The target was a putative pre-16S rRNA nuclease from Bacillota.

Target sequence: MRYLGLDLGTKTLGVSLSDRLGLIASTYKTIRFNENDYESALNQLEEIISEFKVEKIVLGLPKNMNNSLGFASERSMNFKKMIEEKYNIEVILQDERLSSVEANNIMIKNDTSRKKRKKSVDSLAANIILQSYLDKIKKE

Starting minibinder sequence: SEEEIRETELMIKRPYEDLDLLSMMDNILKKSKEPDAKRKRLAIKEIKRNYYRMIRILKKRLKRLKQ

Predicted complex (target, then binder):
Amino acid sequence: MRYLGLDLGTKTLGVSLSDRLGLIASTYKTIRFNENDYESALNQLEEIISEFKVEKIVLGLPKNMNNSLGFASERSMNFKKMIEEKYNIEVILQDERLSSVEANNIMIKNDTSRKKRKKSVDSLAANIILQSYLDKIKKE
Amino acid sequence: SEEEIRETELMIKRPYEDLDLLSMMDNILKKSKEPDAKRKRLAIKEIKRNYYRMIRILKKRLKRLKQ
């Protein structure tokens, strides 16, 4: 069973993939789209889902610092519905241990190439999300 | 098969790039005065432990596939 891990931002979608056994996650790519054009992000997933025969998707669920739901959480929940409707694949929402926003802010403060690091950060966040889920279901 | 070997070899290389990025973040956080810095450093430490475990598993898989 191959899993796809996703970290959704307003302009980027970080992507990770599991091995064929669904045990080890690996960073794959960052999909870019025009700000808030989530349909474009959704459509770009088609080739990945088809090529790797993805059977389940793990999507990060960002929460506010007080563990409440906000605009970012709603964005992820809406994207989950879009995926399930278009591809008929189960989407699991997974809490983020270290968000791409947090990771990107760390890198920015030290005068590093923002654009180059943001690409790496988004796919890293997607991989952390996916591997966290895979480790959880393995223990169960 | 040779396809499984090639895929596994590619999977082994990616974790090292991620580990470098995680180490850079930890070094930055060592100097941070932000209230969440300690929590973020603990999360990074655990994530790095998982990456080393993943590399170990993949290297064992690669050795088995090449037999």

All structures and binding effects described here were predicted by computation, not measured in a laboratory.

The first trial put lysine in place of the binder's Glu34, a loop residue that formed a salt bridge with target Lys109. The replacement was predicted to leave the stability of the complex about the same, and the starting design remained the current lead. Lys34 set a positive charge beside Lys109, so the original bridge probably contributed little.

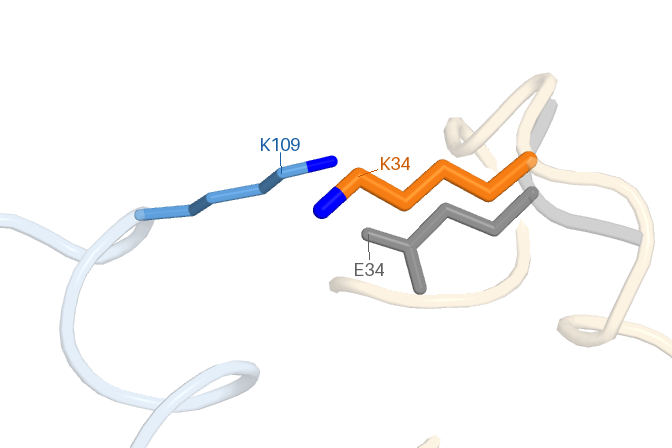
Lysine (orange) in place of binder Glu34 (gray), with target Lys109 (blue). These views use one predicted model apiece and draw its polar contacts as dashes; the text follows the consensus of the predictions, so the two can differ.

The second trial placed isoleucine instead of Tyr51, in the binder's second helix, where the tyrosine rested against target Leu124 and hydrogen-bonded to target Asn127. This was predicted to destabilize the complex and was not kept. No reliable binding arrangement emerged, but isoleucine lacks both the reach and the hydroxyl of tyrosine, which may explain the loss.

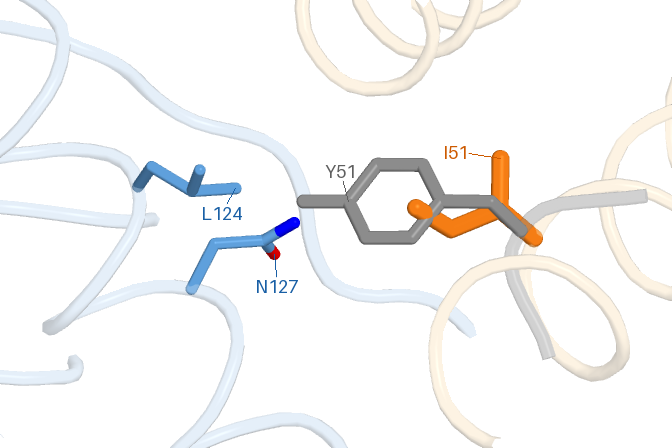
Isoleucine in place of Tyr51, with target Leu124 and Asn127.

The third trial combined phenylalanine in place of Met54 with tyrosine in place of Arg61, both in the second helix. Met54 had touched target Ile24 and Gln131, and Arg61 had formed a salt bridge with target Asp19. The pair was predicted to destabilize the complex greatly and was discarded. The binder's position became uncertain. A rigid ring at 54, the missing charge at 61, or both could have been responsible.

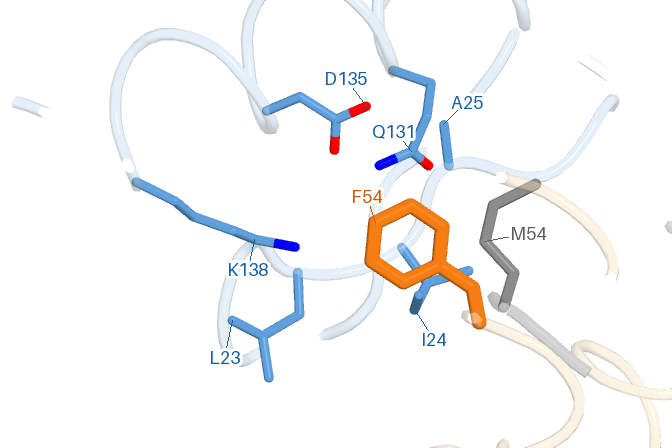
Phenylalanine in place of Met54, with nearby target residues including Ile24 and Gln131.

In the fourth trial, the first helix received glutamate in place of Asp18 and alanine in place of Leu21. Both original residues contacted target Leu124, and Leu21 also reached target Met107, Ser120 and Val121. A large destabilization was predicted, and the current lead stood. The new contacts could not be modelled with confidence. Removing most of the leucine side chain plausibly left a hydrophobic gap, although the longer acid may also have mattered.

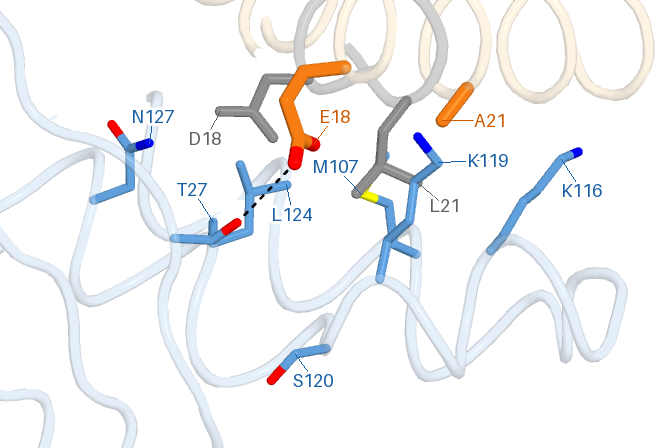
Alanine in place of Leu21 and glutamate in place of Asp18, with target residues including Met107, Ser120 and Leu124.

The fifth trial put glycine in place of Arg61, the partner of target Asp19. It was predicted to destabilize the complex and was set aside. No dependable structure resulted. Losing the salt bridge was a likely cause, and glycine's flexibility could also have loosened the helix.

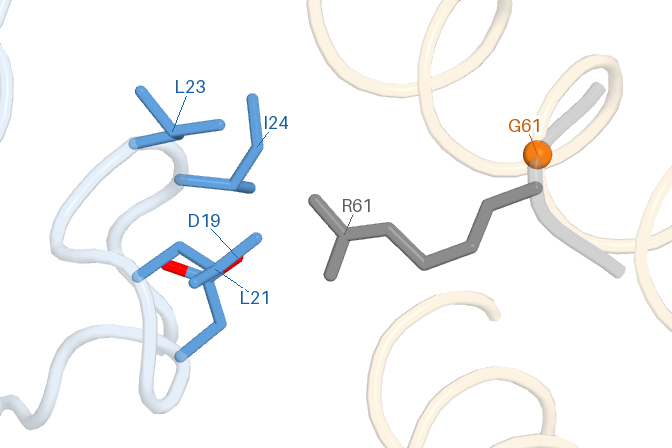
Glycine in place of Arg61, with target Asp19, Leu21, Leu23 and Ile24.

The sixth trial introduced methionine in place of Leu29, which touched target Ile106 from the first helix, and serine in place of Arg53, which paired with target Asp135 from the second while lying near target Lys138. Together they were predicted to destabilize the complex, and neither was retained. Met29 still touched Ile106, whereas Ser53 had no consistent partner. Binder Lys40, Ala43 and Asn50 gained packing, but binder Arg14 lost its hydrogen bond to the backbone of target Thr27. The lost polar interactions may have outweighed the gains.

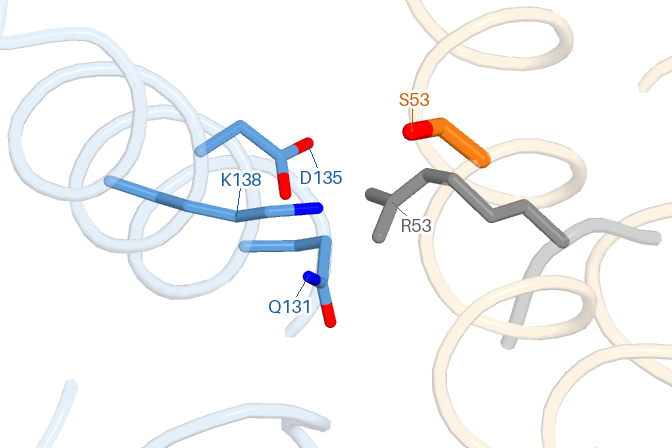
Serine in place of Arg53, with target Gln131, Asp135 and Lys138.

In the seventh trial, arginine stood in place of Asn50, a second-helix residue that only grazed target Arg97 and Asp135. Predicted stability was essentially unchanged, so the current lead stayed. Arg50 formed a salt bridge with Asp135 and a hydrogen bond with target Ser132, but repulsion from nearby Arg97 may have cancelled the benefit.

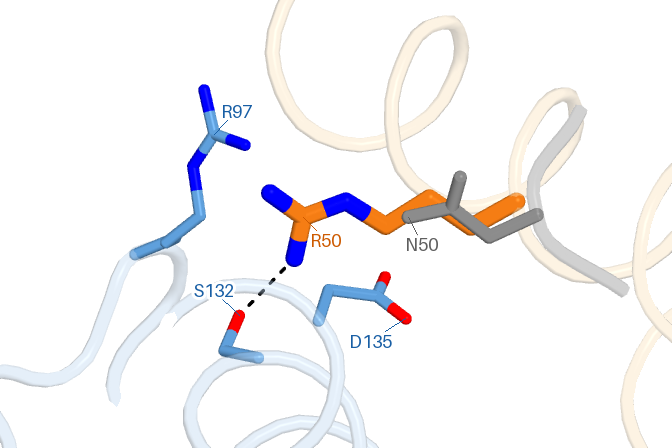
Arginine in place of Asn50, with target Arg97, Ser132 and Asp135.

The eighth trial used leucine in place of Met25, which lay against target Ala103, Ile106 and Met107 from the first helix. It was predicted neither to stabilize nor to destabilize the complex appreciably, and was not adopted. Leucine touched the same residues, suggesting that this hydrophobic patch accepted either similarly sized side chain.

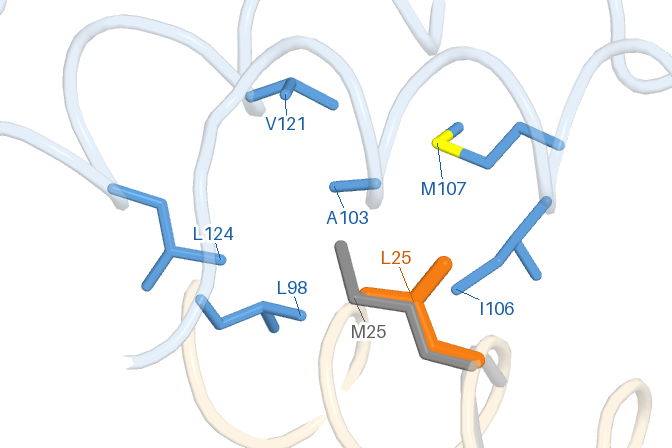
Leucine in place of Met25, with target residues including Ala103, Ile106 and Met107.

The ninth trial put leucine in place of Ala43 and aspartate in place of Glu46 in the second helix. Ala43 had scarcely reached target Arg97, with which Glu46 formed a salt bridge. The pair was predicted to stabilize the complex, and this design became the current lead. Leu43 packed against target Arg97 and Leu98, and Asp46 preserved the bridge. Target Glu102 lost both its contact with binder Lys40 and its proximity to the like-charged binder Asp36. Added nonpolar packing was a plausible explanation, though neither replacement was tested alone.

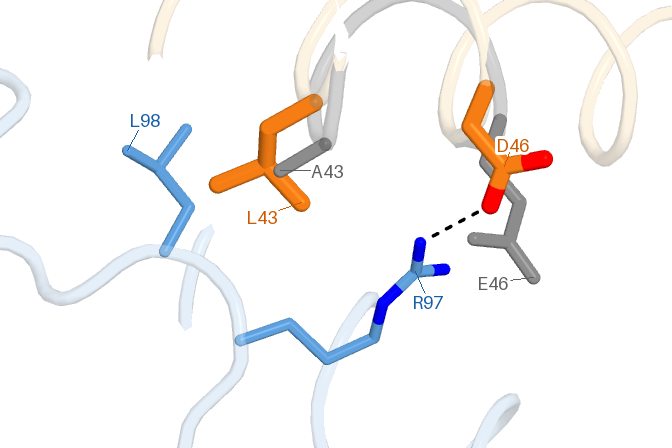
Leucine in place of Ala43 and aspartate in place of Glu46, with target Arg97 and Leu98.

The tenth trial gave the first helix glutamate in place of Met11 and isoleucine in place of Leu29. Met11 had rested on target Asp19 and Ile24, and Leu29 on target Ile106. This design was predicted to destabilize the complex relative to the current lead and was dropped. Ile29 maintained its contact, but Glu11 merely brushed target Ser26. An acid probably fitted poorly beside a hydrophobic residue and another acid, although its effect was not isolated.

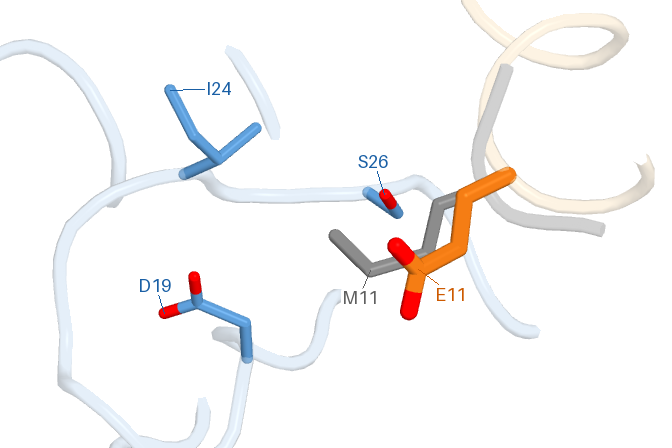
Glutamate in place of Met11, with target Asp19, Ile24 and Ser26.

The eleventh trial paired glutamate in place of Leu29, next to target Ile106, with glutamine in place of Glu34, the partner of target Lys109. Little change in stability was predicted, and the current lead was retained. Glu29 still touched Ile106 and took over the salt bridge to Lys109, which Gln34 hardly contacted. Moving the charge appeared to be an even exchange.

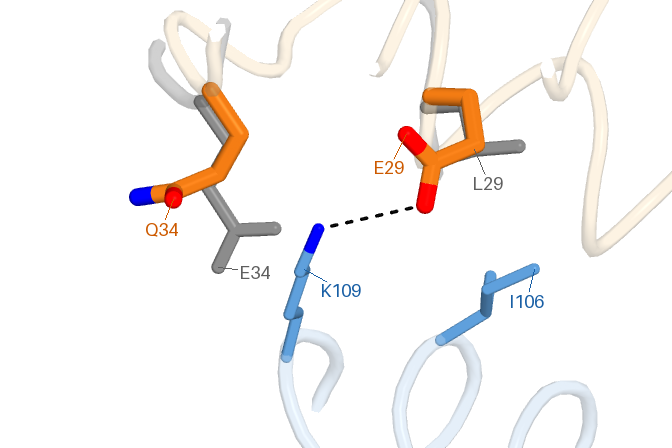
Glutamate in place of Leu29 and glutamine in place of Glu34, with target Ile106 and Lys109.

The twelfth trial again put glutamate in place of Met11, beside target Asp19 and Ile24, now with lysine in place of Ile28, which packed against target Ile106, Met107 and Asn110 from the first helix. The combination was predicted to destabilize the complex severely and was rejected. The binder could not be placed reliably. The loss exceeded that of the tenth trial, suggesting an added cost for a charge on the largely hydrophobic surface facing position 28.

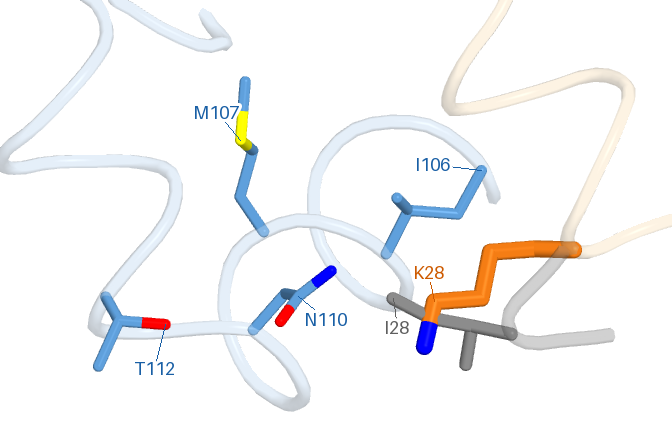
Lysine in place of Ile28, with target Ile106, Met107, Asn110 and Thr112.

The thirteenth trial introduced tryptophan in place of Leu58, a second-helix residue touching target Ile24. The prediction was a large destabilization, leaving the current lead unchanged. Trp58 contacted target Asp19 and Ile24, while binder Met11 lost its hold on both. The bulky ring thus seemed to displace a neighbour from their shared site.

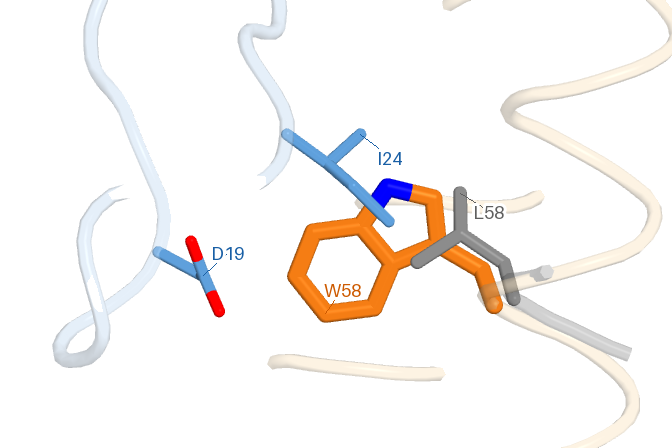
Tryptophan in place of Leu58, with target Asp19 and Ile24.

The fourteenth trial combined tryptophan in place of Tyr51, which contacted target Leu124 and Asn127, with lysine in place of Arg53, which bridged to target Asp135. These replacements were predicted to destabilize the complex and were not carried forward. Trp51 lay against target Asn127, Ile128 and Gln131, hydrogen-bonding to the last, while Lys53 made no lasting contact. Some contacts formed elsewhere, but binder Leu22, Ile47 and Met54 lost packing. Either this rearrangement or the missing salt bridge could have accounted for the result.

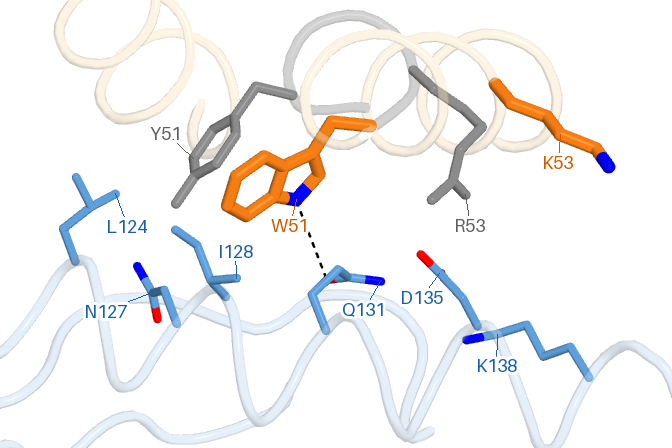
Tryptophan in place of Tyr51 and lysine in place of Arg53, with target residues including Asn127, Gln131 and Asp135.

The fifteenth trial put asparagine in place of Arg14, a first-helix residue that leaned on target Thr27 and hydrogen-bonded to its backbone. Predicted to stabilize the complex, the replacement joined Leu43 and Asp46 in the current lead. Asn14 kept the backbone bond, touched target Ser26, and added hydrogen bonds to the Thr27 side chain and target Lys119. A short, neutral amide, able to both donate and accept hydrogen bonds, probably suited this polar site better.

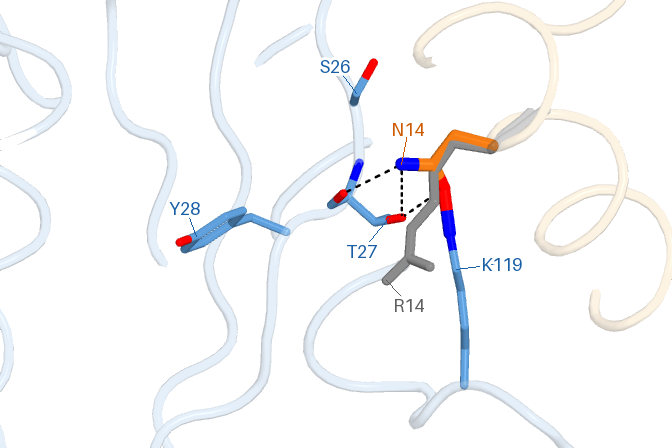
Asparagine in place of Arg14, with target Ser26, Thr27, Tyr28 and Lys119.

In the sixteenth trial, asparagine stood in place of Met54, which packed against target Ile24 and Gln131. The replacement was predicted to stabilize the complex and entered the current lead. Asn54 stayed against Ile24 and hydrogen-bonded to Gln131, so a compact amide apparently matched this boundary between nonpolar and polar surface.

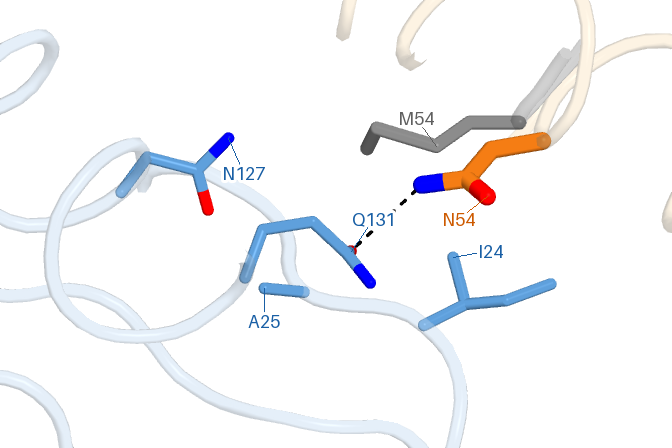
Asparagine in place of Met54, with target Ile24, Ala25, Asn127 and Gln131.

This design was the best overall. It carried Asn14, Leu43, Asp46 and Asn54, which together were predicted to stabilize the complex greatly relative to the start, and its interface was modelled with confidence.

Final sequence: SEEEIRETELMIKNPYEDLDLLSMMDNILKKSKEPDAKRKRLLIKDIKRNYYRNIRILKKRLKRLKQ

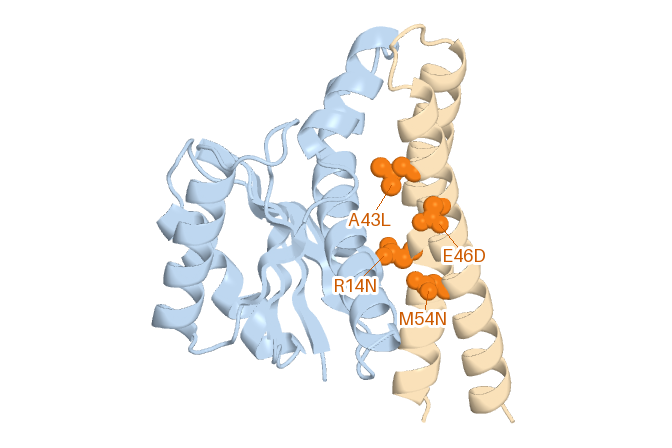
The final complex, with the target pale blue, the binder pale orange and side chains that differ from the start as orange spheres.

Overall, the predictions favored a binder with a hydrophobic face on its first helix: Leu21 and Leu22 against target Leu124, and Met24, Met25 and Ile28 over the patch around target Ile106 and Met107. Leucine served about as well at position 25. Around target Ile24, they favored moderately sized nonpolar side chains at binder positions 11, 57 and 58. Near target Arg97, binder Leu43 and Asp46 were favored as a pair, with binder Ile47 covering target Leu98 and Ile128.

The preferred hydrogen bonds ran from binder Asn14, Tyr51 and Asn54 to target Thr27, Asn127 and Gln131, respectively. Arginines at binder positions 53 and 61 paired with target Asp135 and Asp19, and every design lacking either fared worse, though usually alongside another replacement. Charge changes at binder positions 34 and 50 made little predicted difference. The predictions disfavored isoleucine at 51, tryptophan at 58 and glycine at 61. On the less direct evidence of paired replacements, they also argued against shrinking Leu21, placing glutamate at 11 or lysine at 28, and introducing bulkier rings at 51 or 54.